Student: Let's take one minibinder, a chain of 75 residues, and follow what happens as it changes. The target is the Polymerase beta nucleotidyltransferase domain-containing protein, from Archaea.
Target sequence: MIKKDLMQKIGQIVGSYPEVLAAYVFGSFLEKDDFRDIDVALLLSGNPTSYQAVKLAMHIGSDLDLKLHIGRDFDVRILNNAHPEFQYEVVKTGVAVYSRSDRDRFDWEAEVISTYLDLKEMYDYYDREYLARA
Starting binder: MPESVLEALRRLLRKSSPRQYPKVADIILPIMMRQIAFEDDDDDDDDSEAYLKIYKLVMEVVEEVLREKRRERRR

Predicted structure:
Amino acid sequence: MIKKDLMQKIGQIVGSYPEVLAAYVFGSFLEKDDFRDIDVALLLSGNPTSYQAVKLAMHIGSDLDLKLHIGRDFDVRILNNAHPEFQYEVVKTGVAVYSRSDRDRFDWEAEVISTYLDLKEMYDYYDREYLARA
Amino acid sequence: MPESVLEALRRLLRKSSPRQYPKVADIILPIMMRQIAFEDDDDDDDDSEAYLKIYKLVMEVVEEVLREKRRERRR
Repeated sequence: MIKKDLMQKIGQIVGSYPEVLAAYVFGSFLEKDDFRDIDVALLLSGNPTSYQAVKLAMHIGSDLDLKLHIGRDFDVRILNNAHPEFQYEVVKTGVAVYSRSDRDRFDWEAEVISTYLDLKEMYDYYDREYLARA
Repeated sequence: MPESVLEALRRLLRKSSPRQYPKVADIILPIMMRQIAFEDDDDDDDDSEAYLKIYKLVMEVVEEVLREKRRERRR
């Protein structure tokens, strides 16, 4: 099974959950042939508690393992309320394997990029002020 | 390239300072390339041809938003 086919199947499985608005594959799976785990990030609908989100992520990870039989672990993580730097890394380096609404997904991605750029500009200003006193 | 992607790019650029536009373009281009390669079944004929096509579309949107902002300032 080639990576593109596997990614499409991951998208089909995670997209069967009504809570999932979008899903990404990211990390070493995209970068290496010799990967250990498959990293999956989920954008969920509604406003789940952290406990509800983690429980769903663990369930979906088990479902992926059961249905795909590839001998690798799935590391499923939640994008809702995650640190902005993590959200940005997933958007920048990942592939969206499922999207309930492309418009809503790209709107969310644009907000992630915008937030990251604001934070980076603030940090770069602070670093220049600190270093300029050296 | 879907119109919804271009609309989201326009919104991102409108929220960003024009000073940021080269950085926004540098972020968006690889994202679009990777996603299109995943969604498209074939054409990987030539990555540089696909890149140039997407680059042109992104730059057309950048220029469109810049023209809008310049018109708003001339009032």
How does the binder sit?

Tutor: Its first two helices do the work. In helix 1, V5, A8 and L12 lay greasy side chains along a target helix, touching F106, A110 and I113, while R11 and K15 form salt bridges with the target's D107 and E111. In helix 2, I27 packs on the target's Y88, I113 and L117. Farther along, R34 and Q35 hydrogen-bond to the target's backbone around K92 to A96, and F38 packs among K4, M7, Q8, V95 and V97. The third helix makes no steady contact. Every structure and binding effect we discuss is a computer prediction; nothing here has been measured at the bench.

Student: Take a candidate with V5A, L12Q and Q35H. How does it do?

Tutor: It is predicted to bind far worse than the start, which remains the incumbent. L12 sits mid-helix against the target's A110, I113 and S114, V5 rests on F106, and Q35's side chain hydrogen-bonds to the backbone of A96. With the mutations, the model finds no reliable placement, so there are no new contacts to read. One likely factor is polar glutamine replacing leucine on a mostly greasy patch, but three mutations came together.

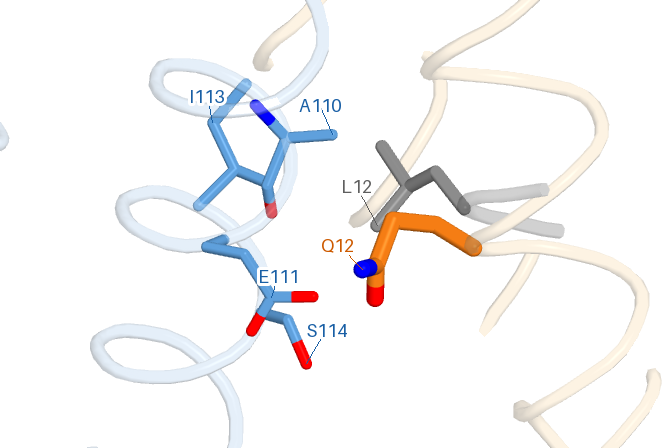
L12Q laid onto the earlier design's pose, near the target's A110, E111, I113 and S114; the old side chain is gray, the new one orange and the target's residues blue. Only one of the repeated predictions is pictured each time, with dashes for its possible hydrogen bonds; a bond that most other predictions lack is treated as absent in the text.

Student: Suppose V5 stays, and the mutations are L12Y and Q35M.

Tutor: This candidate also falls far behind in the prediction, and the incumbent stands. Again the modelled complex has no dependable pose. Tyrosine is bulkier than leucine and carries a polar hydroxyl, which may suit the patch poorly. Methionine at 35 also can't replace glutamine's side-chain hydrogen bond to the target's A96, so the blame can't be divided.

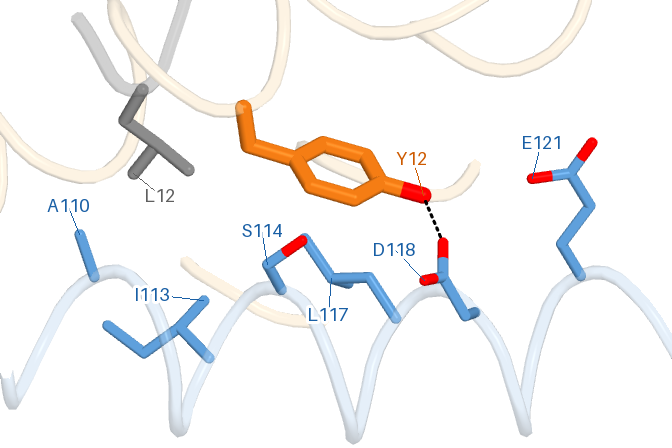
L12Y, with the target's A110, I113, S114, L117, D118 and E121.

Student: What about L12H with K23V?

Tutor: The predicted effect is negative, though less severe, and the incumbent is kept. K23, in helix 2, had been packing on the target's L117; here too the pose is unreliable, so neither mutation can be judged by its contacts. Position 12 has now been tried with glutamine, tyrosine and histidine, all bearing polar groups and all in candidates that fall behind. That hints at a need for a purely greasy side chain, although each had company.

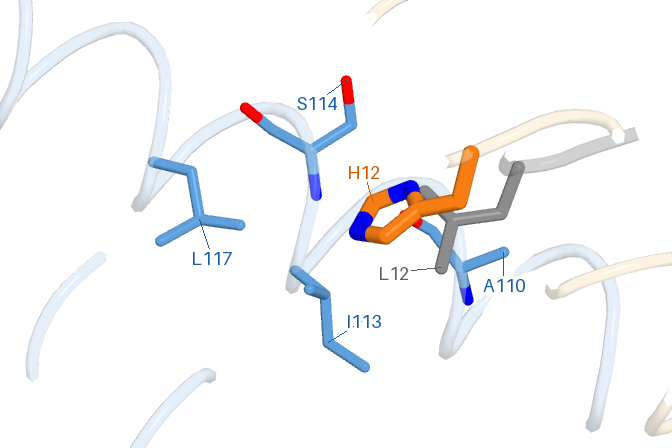
L12H, with the target's A110, I113, S114 and L117.

Student: Next, V5A returns, this time with F38Y and D40N.

Tutor: This one is predicted to bind far better, and all three mutations carry forward into a new incumbent. A5 still touches the target's F106. Y38, near the end of helix 2, keeps its aromatic ring among K4, M7, V95 and V97, and N40 keeps its backbone hydrogen bond to K4. A few contacts elsewhere are actually lost, so the contact list doesn't explain the large gain. It does show that V5A need not be harmful, whatever troubled the first candidate.

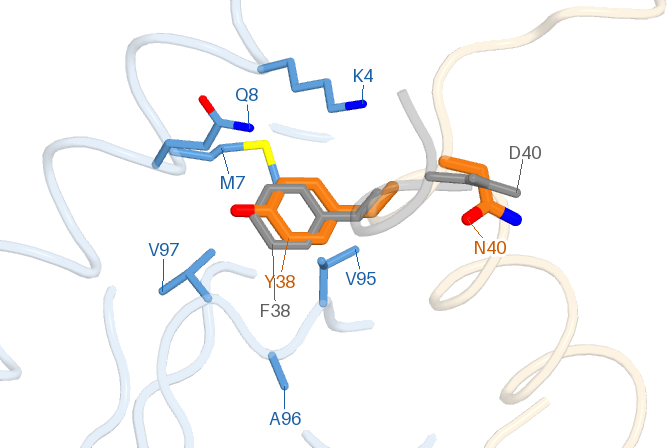
F38Y and D40N, with the target's K4, M7, Q8, V95, A96 and V97.

Student: On that new incumbent, try S16Q and I31M.

Tutor: It comes out ahead in the prediction, so Q16 and M31 are carried forward. S16, in the loop between the helices, had no steady partner; Q16 hydrogen-bonds to the target's S114 and D118 and packs on L117. M31, in helix 2, keeps its hold on V91 and K92 and adds I113. Longer side chains plausibly reach more of the target at both places, but the pair was tried only together.

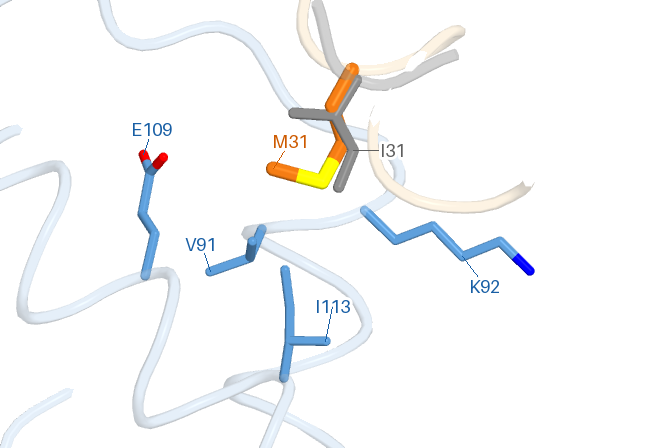
I31M, with the target's V91, K92, E109 and I113.

Student: R11K and D26E both keep their charge. Does anything change?

Tutor: Yes, the candidate is predicted to bind better, and both mutations join the incumbent. K11, in helix 1, still forms the salt bridge with the target's D107, as a positive charge there should. Position 26, in helix 2, has no steady target contact before or after. K23 even lets go of L117, so the contacts leave this gain unexplained.

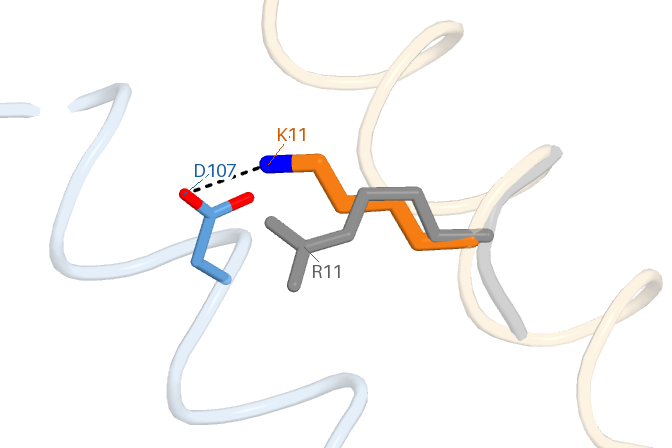
R11K, with the target's D107.

Student: Now K15R and V24F. Phenylalanine offers more greasy surface.

Tutor: Even so, the candidate is predicted to bind far worse, and the incumbent stays. R15 keeps the salt bridge with the target's E111. In helix 2, V24 had only grazed L117, whereas F24 packs on both I113 and L117. Meanwhile, in helix 1, P2 loses F106, S4 loses R103, and L12 trades I113 for A110. Perhaps the larger ring crowds the interface and disturbs helix 1, though K15R changed too.

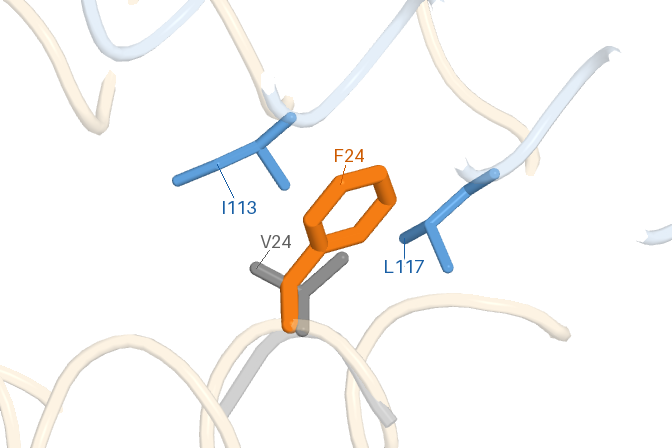
V24F, with the target's I113 and L117.

Student: How about P2M with I27L? Leucine and isoleucine are nearly the same size.

Tutor: It comes out behind in the prediction, and the incumbent holds. I27 sits in helix 2 against the target's Y88, I113 and L117. L27 touches K92 but gives up L117, so the differently branched side chain may fill the spot less well. At the start of the chain, M2 loses P2's contact with F106, while neighbouring M1 picks it up. The two mutations can't be separated here.

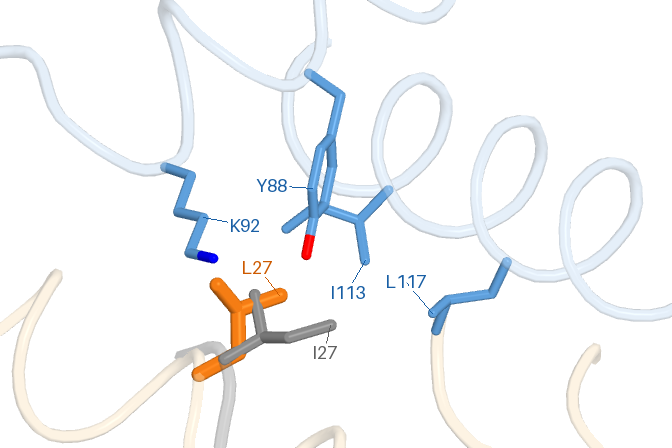
I27L, with the target's Y88, K92, I113 and L117.

Student: Then A37V and D46E.

Tutor: The prediction puts this candidate about level with the incumbent, which is retained. Position 37, in helix 2, only brushes the target's K4 with either residue, and position 46, in helix 3, has no steady contact. Y38 loses its touch on Q8, with little apparent consequence. Small changes at the margin of an interface often matter little.

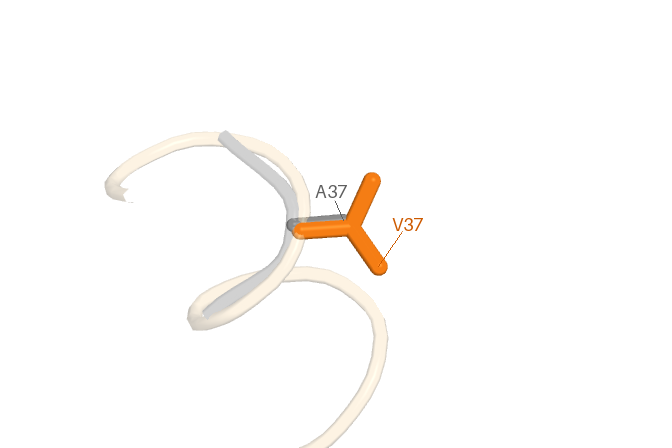
A37V, with no target residue close enough to be drawn.

Student: S4E puts a negative charge near the target's R103. What if it comes with V24I?

Tutor: No real change is predicted, and the incumbent remains. E4, near the start of helix 1, packs on R103 and F106 just as S4 does, and no salt bridge appears in the model. The target's D102 is also nearby, which may offset any attraction to R103. I24 packs on L117 more firmly than V24 did, while R34 loses its hydrogen bond to the backbone of G94.

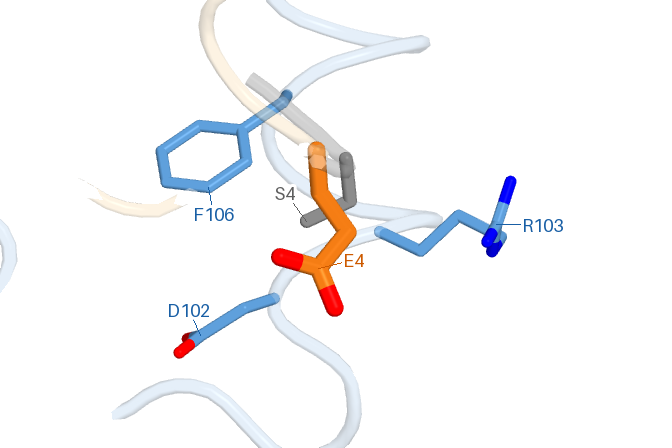
S4E, with the target's D102, R103 and F106.

Student: And S4E with R73G instead?

Tutor: Again it is predicted to be about equal, so nothing is carried forward. E4 keeps the same contacts. Position 73, far along helix 3, has no steady partner on the target with either residue. P2 loses its packing on F106, a small change that leaves the overall prediction much the same.

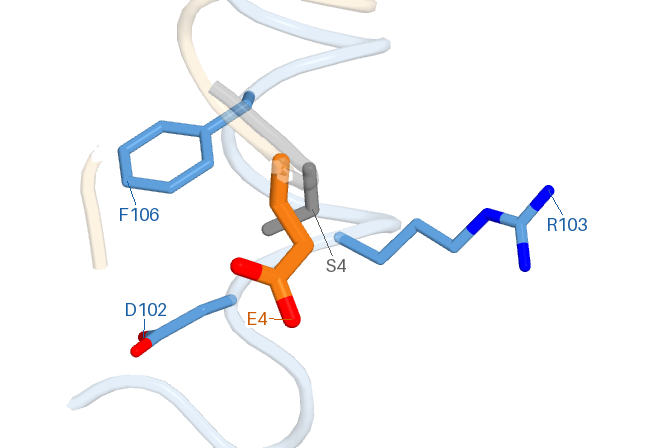
S4E in the candidate with R73G, with the target's D102, R103 and F106.

Student: Consider K15E together with I27Q.

Tutor: The predicted effect is strongly negative, and the incumbent stays. K15 pairs with the target's E111, so glutamate there sets negative against negative. I27 packs on Y88, I113 and L117, where glutamine brings a polar group to a largely greasy spot. Either could hurt, and with no trustworthy pose the model can't say which matters more.

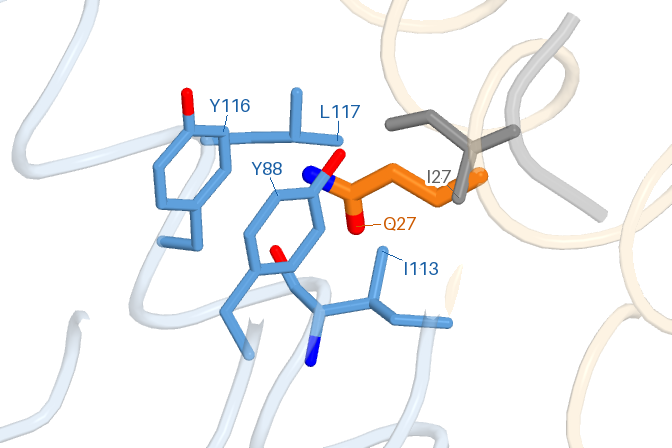
I27Q laid onto the earlier design's pose, with the target's Y88, I113, Y116 and L117.

Student: What if S4E, V24I and A37V are combined?

Tutor: The prediction barely moves, and the incumbent keeps its place. E4 still packs on R103 and F106, I24 on L117, and V37 only skims K4. These mutations made little difference in their earlier pairings, and they don't add up to a gain here.

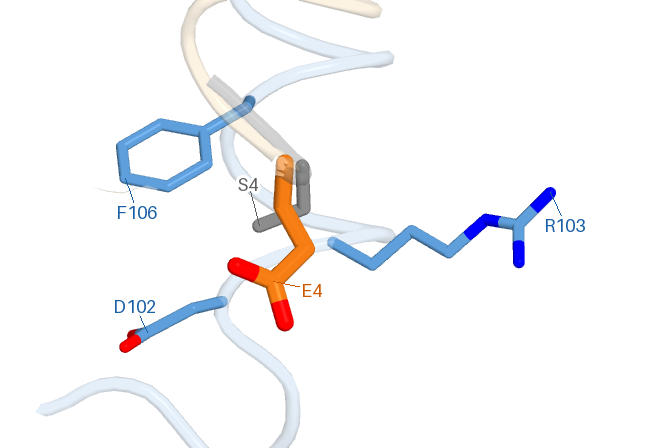
S4E in the candidate with V24I and A37V, with the target's D102, R103 and F106.

Student: Now S4E, I27L and R75N.

Tutor: This candidate is predicted to bind worse, so the incumbent stays. L27 again loses L117 and gains K92, as it did beside P2M. E4 now lies close to the target's D102, an unfavourable pairing of like charges. R75, at the chain's end, touches nothing steadily before or after. Since S4E was roughly neutral in other company, I27L is the likelier culprit, though not a proven one.

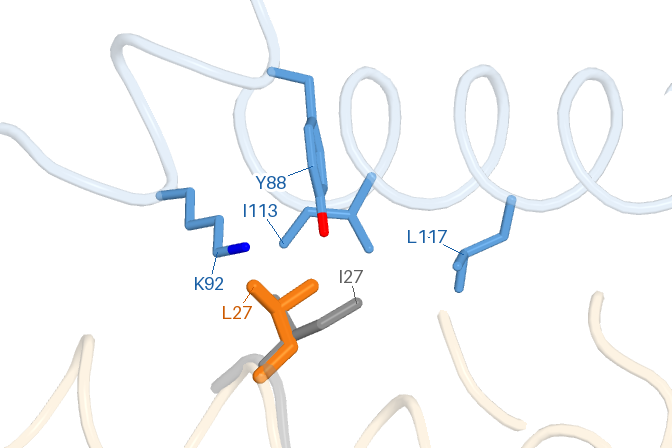
I27L in the candidate with S4E and R75N, with the target's Y88, K92, I113 and L117.

Student: M31L and Y38N?

Tutor: It falls far behind in the prediction, and both mutations are dropped. Y38 packs among the target's K4, M7, Q8, V95 and V97; N38 only grazes V95. Losing the aromatic ring is a plausible main cause. L31 also gives up I113, and Q35 swaps its bond to A96's backbone for contacts with R105 and F106, so the damage may be shared.

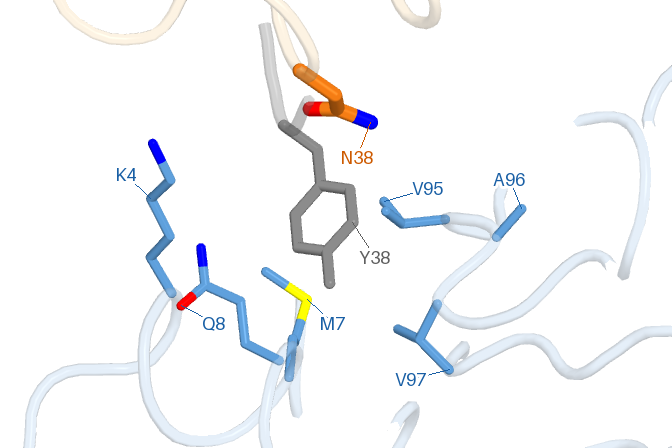
Y38N, with the target's K4, M7, Q8, V95, A96 and V97.

Student: And K11R, Q16Y and D41Y?

Tutor: It is predicted to bind far worse, and the incumbent is unchanged. R11 keeps the salt bridge with D107. Y16 still hydrogen-bonds to S114 and D118 and packs more widely, so its own contacts don't account for the drop. In the loop after helix 2, Y41 packs on the target's K4 but loses D41's salt bridge with it. That lost charge pairing may contribute, but the mutations aren't separated.

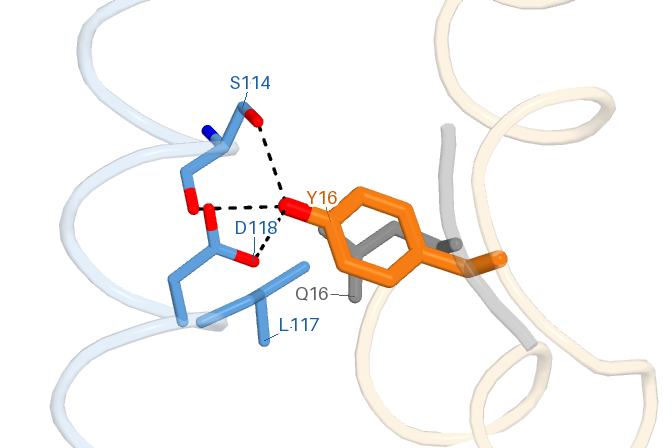
Q16Y, with the target's S114, L117 and D118.

Student: So which design ends up best?

Tutor: The incumbent carrying V5A, R11K, S16Q, D26E, I31M, F38Y and D40N. It is predicted to bind far better than the start, though whether it really binds is unknown.
Final binder: MPESALEALRKLLRKQSPRQYPKVAEIILPMMMRQIAYENDDDDDDDSEAYLKIYKLVMEVVEEVLREKRRERRR

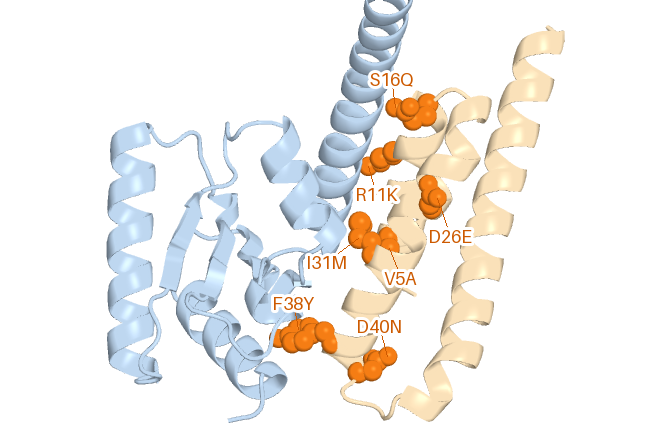
The whole final complex, with the target pale blue, the binder pale orange and the side chains that differ from the start shown as orange spheres.

Student: What does this target want from a binder?

Tutor: The predictions favor a greasy core flanked by matched charges. On the binder, keep leucine at 12 and isoleucine at 27; polar replacements at either appear only in candidates that fall behind, and so does leucine at 27. Keep an aromatic ring at 38, where phenylalanine and tyrosine both pack well and asparagine loses nearly everything. Place positive charges at 11 and 15 to meet the target's D107 and E111, and avoid a negative one at 15. Glutamine at 16 and methionine at 31 look helpful, though they arrived together. Glutamine at 35 and aspartate at 41 make polar contacts worth keeping, but their replacements were never tested alone. Position 4 tolerates serine or glutamate, and 24 takes valine or isoleucine, while phenylalanine there came with a large predicted loss. Above all, more contact at one residue doesn't guarantee a better prediction for the whole.